# A Nanobody on the Met76 and Asp113 Face of RutF

## The target and the starting pose

The target is the bacterial FMN reductase (NADH) RutF. Everything said here about structure or binding strength was computed, not measured at the bench.

Target sequence: MAVDNQTSNPHFTYYMSFYSGRMLIKYLPDGVGRYSKHSGQGTIQFRNNVMVQATDFRNAMSLLTSAVSVVTTAGMSGRFGFTASAVCSVTDTPPTLLVCMNQSASSHAHFLDNKILTVNVLGAHHEHISKAFSSKLTPEERFKHGEWIELETGSPVLDDALVSFDCEIDQIQQVGTHTILICPIVAIKQSQHDQSLVYFNRAYHQVGQTEIV

The binder is a nanobody, numbered sequentially along the chain shown.

Starting nanobody: EVQLVESGGGLVRAGGSLRLSCAASLRNPDYSITIMGWFRQDPGKEREFVAAISTDLGTTSYPDSVKGRFTISKDNARNAVYLQMNNLKPEDTAVYYCAVAVKIRGEPRRYMYWGQGTQVTVSS

Predicted starting complex, target first:
């Protein structure tokens, strides 16, 4: 594909926030219709005509090794889930994790409505489950992969996951195309498995060999 | 305890419209309704999801079979939920059930409560 040398966004971006008692210059996206929507919660980012291209960002992020999970919910309209790598511990006081989720995902509204989720950390033997929950399969077809139980919330728990974190969703924060879900943990289930499925350089890998030096 | 009072069912010709209503009452202050919705069931078939609306954000959900024809709405002050059904088809004939999802303070599990149902019949 030919490389386009012209930027698609001529505006400079600055990061500005007053909330912490410091000013970080943040440039809002070009004022195409929605300038006031960012006033309530976050930081304002100012941009100049030089910015990181989305393809460069995605290529660089592919080198950030990540554990692979399937994040699930259940509610009035059924069970839903998606493959995720954007899961992070937040604090242990109280025990809390976060999940980042694409707003365009068909299950996004269901997570917000149900306000519960489980993070099912995949073991080395779960590549097929990771693929099912990132495919175009329907929710019903996705859940035919693996054996699913419940803990405290009613969110689906993968019975043989490396570990499952059963959570409520307490806070949400929208950032660009994604939503950050802040999730206090109400139950944990660990299995006997000790090999993790990870994603690096756009490929699956396994971690947890039995011989450690 | 949760009580649900449904109304608005009946007989209508194909292409017609009906509006279902459901009012919920809670007697325990520890209970809160998180989602309100509608299901339907033909005799001998599994209960089918029809529509849901969240009480906090007002987010709506519909299956493809009714999307664009049915509209769910709520009145939080009355703990009421409504289903506007337009362009009705004979295959929409069913018993329609009001349902609510309830969060109990201190409990992580959501509990589902059901109305007794109201008949909707669409003649061809």
């Amino acid at each position: 594909m030919a490389v386009d040398n012209q930027t698609s966004n001529p505006h400079f971006t600055y990061y500005m926030s007053f909330y912490s008692g410091r000013m970080l210059i943040k440039y809002l996206p070009d004022g195409v219709g929605r300038y006031s929507k960012h006033s309530g919660q976050g930081t304002i980012q100012f941009r100049n005509n030089v910015m990181v291209q989305a393809t460069d960002f995605r290529n660089a992020m592919s080198l950030l090794t990540s554990a692979v999970s399937v994040v699930t919910t259940a509610g009035m309209s059924g069970r839903f889930g998606f493959t995720a790598s954007a899961v992070c511990s937040v604090t242990d006081t109280p025990p809390t994790l976060l999940v980042c989720m694409n707003q365009s995902a068909s299950s996004h509204a269901h997570f917000l409505d149900n306000k519960i989720l489980t993070v099912n950390v995949l073991g080395a033997h779960h590549e097929h489950i990771s693929k099912a929950f990132s495919s175009k399969l329907t929710p019903e077809e996705r859940f035919k992969h693996g054996e699913w139980i419940e803990l405290e919330t009613g969110s689906p728990v993968l019975d043989d996951a490396l570990v499952s974190f059963d959570c409520e969703i307490d806070q949400i924060q929208q950032v660009g195309t994604h939503t950050i879900l802040i999730c206090p943990i109400v139950a944990i289930k660990q299995s006997q498995h000790d090999q993790s499925l990870v994603y690096f350089n756009r490929a699956y890998h396994q971690v947890g060999q039995t011989e450690i030096v | 305890e949760v009580q649900l009072v449904e109304s608005g069912g009946g007989l209508v010709r194909a292409g017609g419209s009906l509006r279902l209503s459901c009012a919920a009452s809670l007697r325990n202050p520890d209970y809160s309704i998180t989602i309100m919705g509608w299901f339907r069931q033909d005799p001998g078939k599994e209960r089918e999801f029809v529509a849901a609306i969240s009480t906090d954000l007002g987010t709506t959900s519909y299956p493809d079979s009714v999307k664009g024809r049915f509209t769910i709405s709520k009145d939080n002050a009355r703990n009421a939920v409504y289903l506007q059904m337009n362009n009705l088809k004979p295959e929409d004939t069913a018993v329609y059930y009001c349902a609510v999802a309830v969060k109990i303070r201190g409990e992580p599990r959501r509990y589902m409560y059901w109305g007794q149902g109201t008949q909707v019949t669409v003649s061809s």

In the starting model, Ile35, Phe39, Phe49, Ala99 and Met112 of the nanobody gathered around the target's Met76. CDR2 lay along a target helix: Ser54 and Thr59 hydrogen-bonded to Asp113, Leu57 sat against Leu112, and Asp56 paired with Lys115. CDR3 reached the other side, where Lys103 and Arg110 formed salt bridges with Glu168, Arg109 formed one with Glu150, and Pro108 rested on Glu152, Thr153 and Val186.

## Thr59 and the far end of CDR3

The first mutant combined Thr59→Lys in CDR2 with Val100→Met in CDR3. Thr59 touched the target's Ala109 and hydrogen-bonded to Asp113, while Val100 only grazed Met76. The mutant ranked far worse than the parent sequence, which stayed in place. The model gave no trustworthy placement, so there are no new contacts to read. Lysine's extra length may have suited the small Ala109 contact poorly, but the pair cannot be separated.

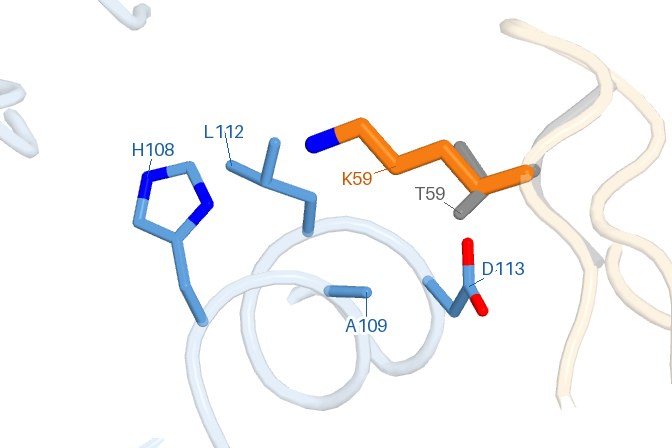
Thr59→Lys laid onto the earlier pose, near target residues His108, Ala109, Leu112 and Asp113, with the old side chain gray, the new one orange and the target blue. In every panel, a dashed line is a polar contact in that particular model; only those that persist from model to model count as bonds in the text.

Next came a single substitution, Arg110→Pro. Arg110 packed against Ile116 of the target and held a salt bridge with Glu168. The mutant scored far below the parent, which was kept. Its pose was again unreliable, but proline carries no charge, so the loss of the pairing with Glu168 is a plausible cause in this sequence.

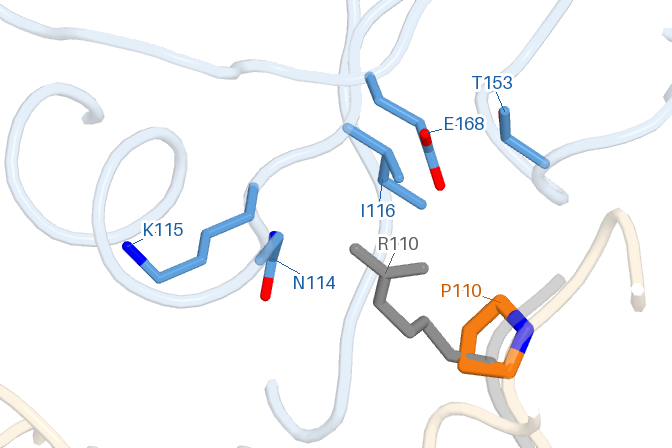
Arg110→Pro laid onto the earlier pose, with target residues Asn114, Lys115, Ile116, Thr153 and Glu168.

Arg110→Ile was then tried alongside Gly37→Thr in CDR1, where Gly37 made only slight contact with Met76. This double mutant also underperformed in silico by a large margin, and the parent did not change. With no dependable pose, the shares of the two substitutions stay unknown, though isoleucine, like proline, cannot replace arginine's charge.

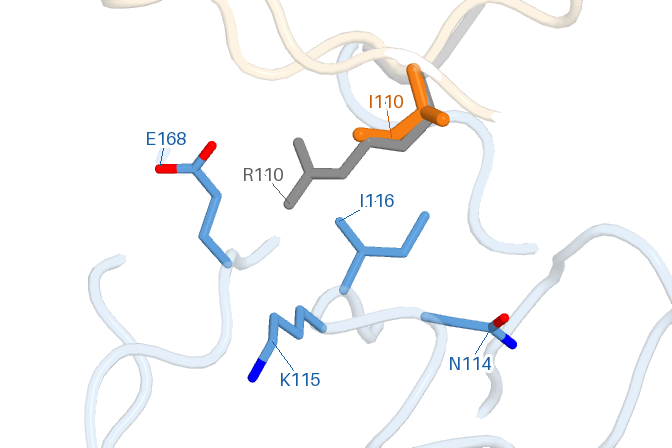
Arg110→Ile laid onto the earlier pose, with target residues Asn114, Lys115, Ile116 and Glu168.

Pro108→Lys changed the residue resting on Glu152, Thr153 and Val186. It was predicted to impair binding severely, so the parent remained. No confident arrangement emerged. A lysine might have been expected to favor nearby Glu152, so charge alone does not explain the result; a long, charged chain may simply suit the nonpolar contact with Val186 badly.

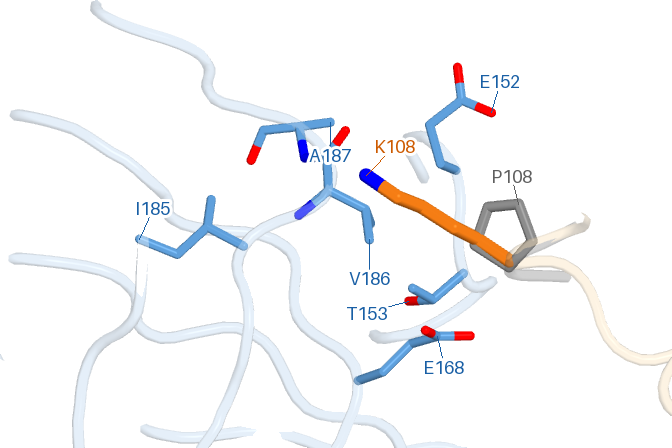
Pro108→Lys laid onto the earlier pose, with target residues Glu152, Thr153, Glu168, Ile185, Val186 and Ala187.

## Charged partners around the edge

Asp56→Ser, in CDR2, was made alone. Asp56 formed a salt bridge with the target's Lys115. The mutant ranked far worse, and the parent was retained. The model could not settle on a pose, and the likely reason is direct: serine is neutral and cannot form that salt bridge.

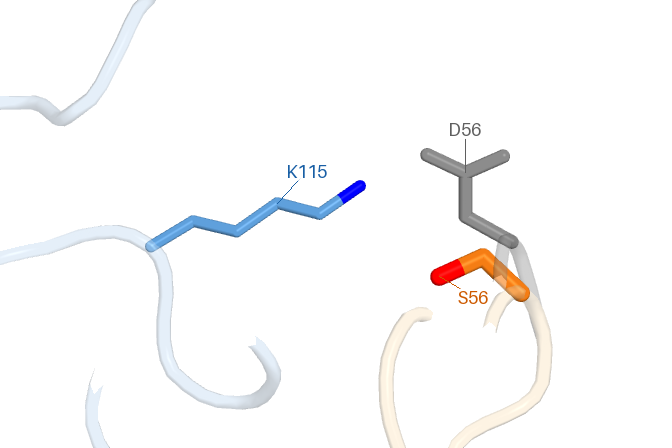
Asp56→Ser beside target residue Lys115.

Two CDR3 substitutions followed together, Val100→Asp and Arg109→Ser. Val100 lightly touched Met76; Arg109 paired with Glu150 and hydrogen-bonded to the backbone of Leu151. Predicted binding dropped sharply, leaving the parent as it was. Nothing reliable could be read from the new pose. Losing arginine's positive charge opposite Glu150 may have contributed, but so may placing a charge beside Met76.

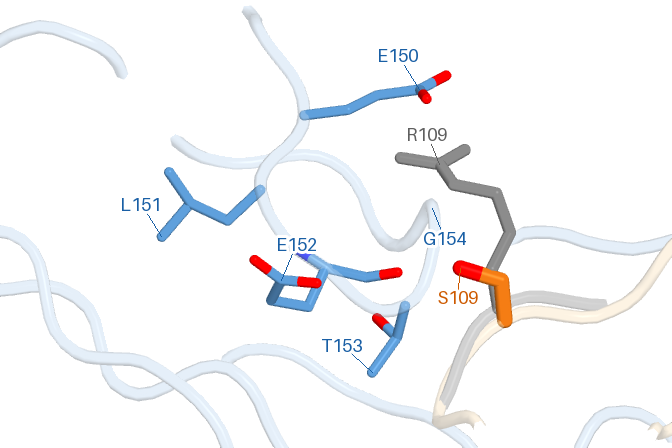
Arg109→Ser laid onto the earlier pose, with target residues Glu150, Leu151, Glu152, Thr153 and Gly154.

Glu107→Arg reversed a charge in CDR3. Glu107 sat at the edge of reach of the target's Glu168. This mutant outperformed the parent in silico and became the new parent sequence. Arg107 still made only marginal contact with Glu168, while neighboring Arg109 gained packing against Thr153. Replacing a negative charge near a glutamate with a positive one probably eased repulsion.

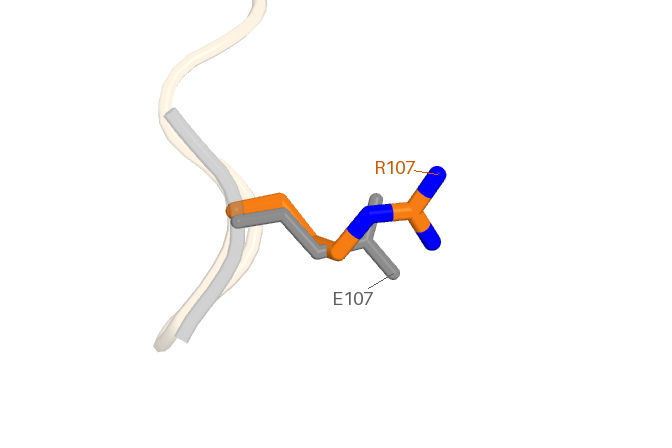
Glu107→Arg in CDR3, with no target residue close enough to be drawn.

## Larger side chains in CDR1, CDR2 and CDR3

Gly37→Trp and Pro108→Tyr were introduced together. In the new parent, Gly37 still brushed Met76, and Pro108 now touched Glu168 as well as Glu152, Thr153 and Val186. The mutant scored far below its parent, which was kept. No confident pose came back. Both new side chains are much bulkier, so crowding is a reasonable guess, at either site or both.

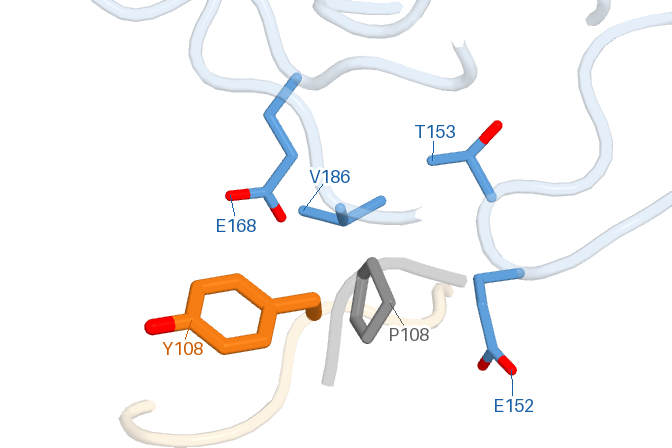
Pro108→Tyr laid onto the earlier pose, with target residues Glu152, Thr153, Glu168 and Val186.

In CDR2, Ser54→Lys was paired with Leu57→Tyr. Ser54 packed on Asp113 and hydrogen-bonded to it; Leu57 lay against Leu112. Predicted binding was again far weaker, and the parent held. The placement was too uncertain to interpret. Lysine's charge should be compatible with Asp113, so size may matter more than charge here, but the contacts do not settle it.

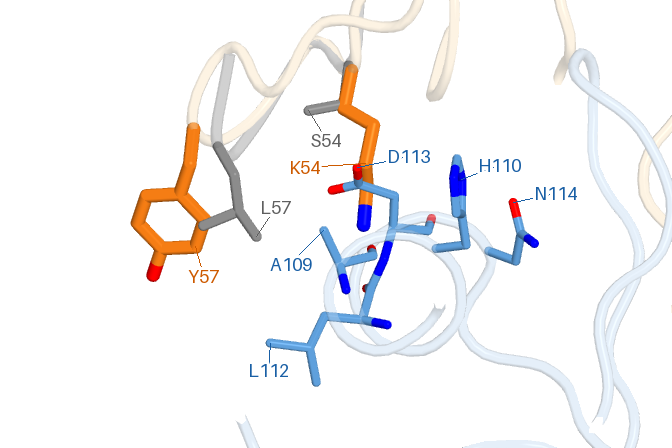
Ser54→Lys and Leu57→Tyr laid onto the earlier pose, with target residues Ala109, His110, Leu112, Asp113 and Asn114.

## Val100, Arg110 and Ser54 revisited

Val100→Pro tested this position without a partner. Val100 had little contact with the target beyond a touch on Met76. Even so, the mutant ranked far worse, and the parent stayed. That slight contact does not account for so large a drop, and no usable pose was produced. Proline's restricted backbone may have disturbed the loop itself.

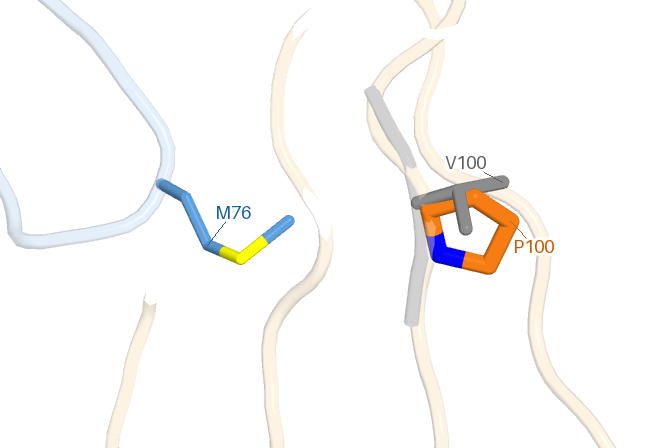
Val100→Pro laid onto the earlier pose, with target residue Met76.

Thr59→Lys returned, now with Arg110→Glu. Thr59 kept its contacts with Ala109 and Asp113, while Arg110 in this parent hydrogen-bonded to the backbone of Asn114. The pair was predicted to impair binding badly and was not carried forward. The pose was not credible. A negative charge in the neighborhood of Glu168 would be expected to be unwelcome, though Thr59→Lys may share the blame.

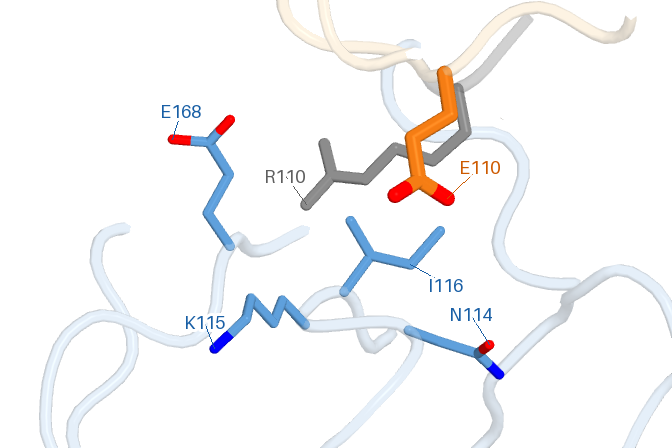
Arg110→Glu laid onto the earlier pose, with target residues Asn114, Lys115, Ile116 and Glu168.

Ser54→Trp came with Ala101→Gly in CDR3. Ser54 still bonded to Asp113, and Ala101 made faint contact with Met76. The result was far worse than the parent, which remained in use. With no firm pose, the cause is open, but tryptophan is far larger than the serine it replaced beside Asp113.

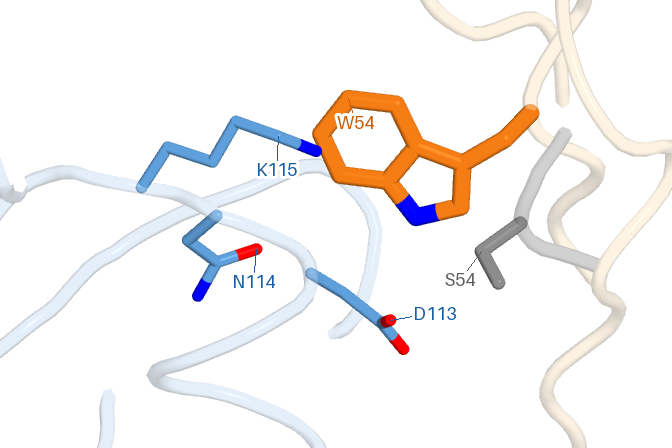
Ser54→Trp near target residues Asp113, Asn114 and Lys115.

## CDR1 and the Met76 patch

Ile35→Gln in CDR1 was combined with Arg110→Pro. Ile35 packed on Met76, and Arg110 hydrogen-bonded to the backbone of Asn114. This mutant ranked better than its parent and replaced it. Gln35 kept the packing on Met76 and added hydrogen bonds to that residue's backbone and to Asn114; Pro110 packed on Ile116. Glutamine's polar side chain offers a likely reason, but the two effects were not separated. Arg110→Pro had failed alone in the starting sequence, so its effect appears to depend on its surroundings.

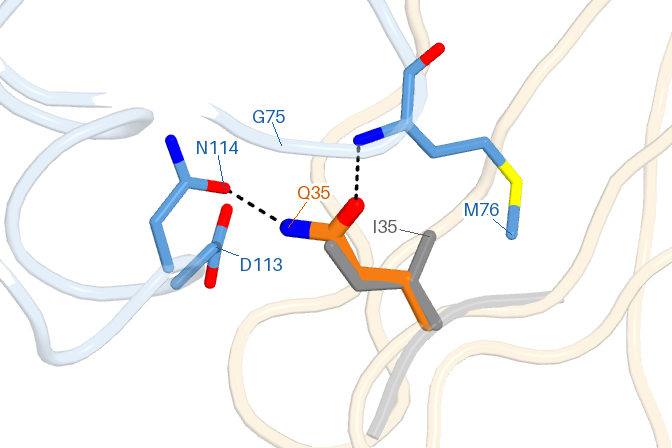
Ile35→Gln near target residues Gly75, Met76, Asp113 and Asn114.

Met36→Ile altered a CDR1 residue that just reached Met76. It scored level with the parent, which was left unchanged. Ile36 made the same slight contact, while Gln35 lost its hydrogen bond to Asn114. Swapping one nonpolar side chain for another at a marginal contact would be expected to change little.

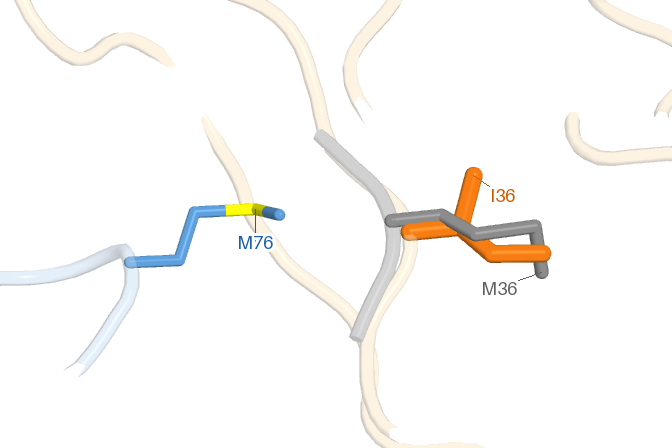
Met36→Ile near target residue Met76.

Thr34→Ile in CDR1 and Ala101→Glu in CDR3 were made together. Thr34 packed on Lys115, and Ala101 barely met Met76. The double mutant was predicted to improve binding and became the parent. Ile34 still packed on Lys115; Glu101 packed on Gly75 and hydrogen-bonded to the backbone of Met76, while Gln35 lost its own bond to that backbone. Glu101's new polar contact is the clearest candidate for the gain, though Thr34→Ile was never tested apart.

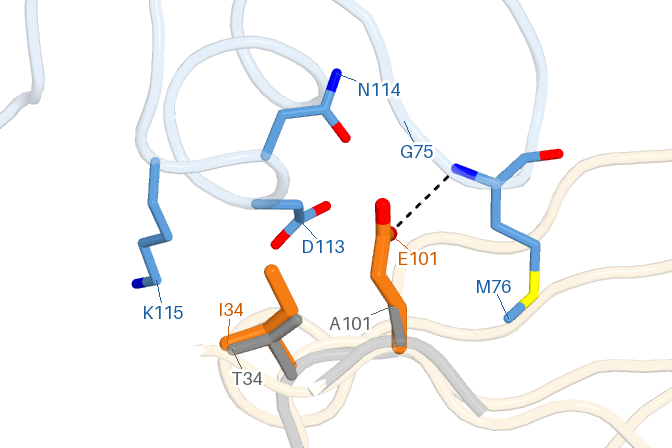
Thr34→Ile and Ala101→Glu near target residues Gly75, Met76, Asp113, Asn114 and Lys115.

## The final nanobody

That last mutant was the best overall, and it ranked far better than the start in silico. It carries Thr34→Ile, Ile35→Gln, Ala101→Glu, Glu107→Arg and Arg110→Pro.

Final nanobody: EVQLVESGGGLVRAGGSLRLSCAASLRNPDYSIIQMGWFRQDPGKEREFVAAISTDLGTTSYPDSVKGRFTISKDNARNAVYLQMNNLKPEDTAVYYCAVEVKIRGRPRPYMYWGQGTQVTVSS

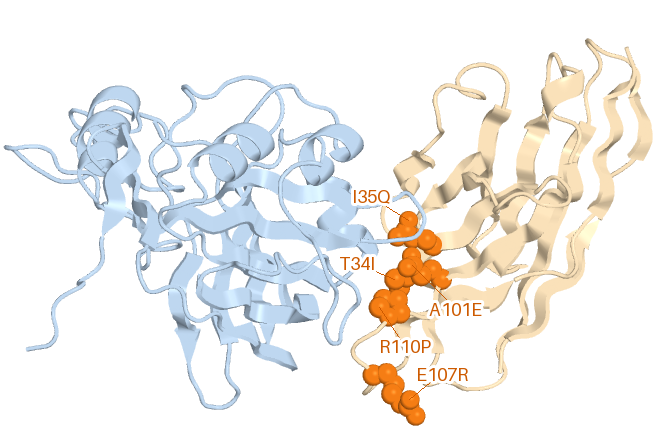
The whole final complex, with the target pale blue, the nanobody pale orange and the side chains that differ from the start shown as orange spheres.

## What this target wants from a binder

The predictions favor a nonpolar center around the target's Met76, supplied by Phe39, Phe49 and Met112, with polar side chains at its margin: Gln35, which reaches Asn114, and Glu101, which reaches the Met76 backbone. Along the helix, they favor keeping small, polar Ser54 and Thr59 by Asp113 and Leu57 by Leu112, although replacements there were tested only in combinations.

Charge should be matched to the target. A negative residue at 56 suits Lys115, the one CDR2 preference shown by a single substitution. Positive residues suit the acidic side: Arg109 opposite Glu150, Lys103 opposite Glu168, and Arg107 nearby, where the switch from glutamate helped on its own.

Position 108 favors compact proline over lysine, and probably over tyrosine. Position 110 depends on context: proline was predicted to hurt in the starting sequence, yet was part of a better mutant later. Proline at 100 is best avoided, as are bulky or charged replacements at tight contacts unless the model shows a clear partner for them.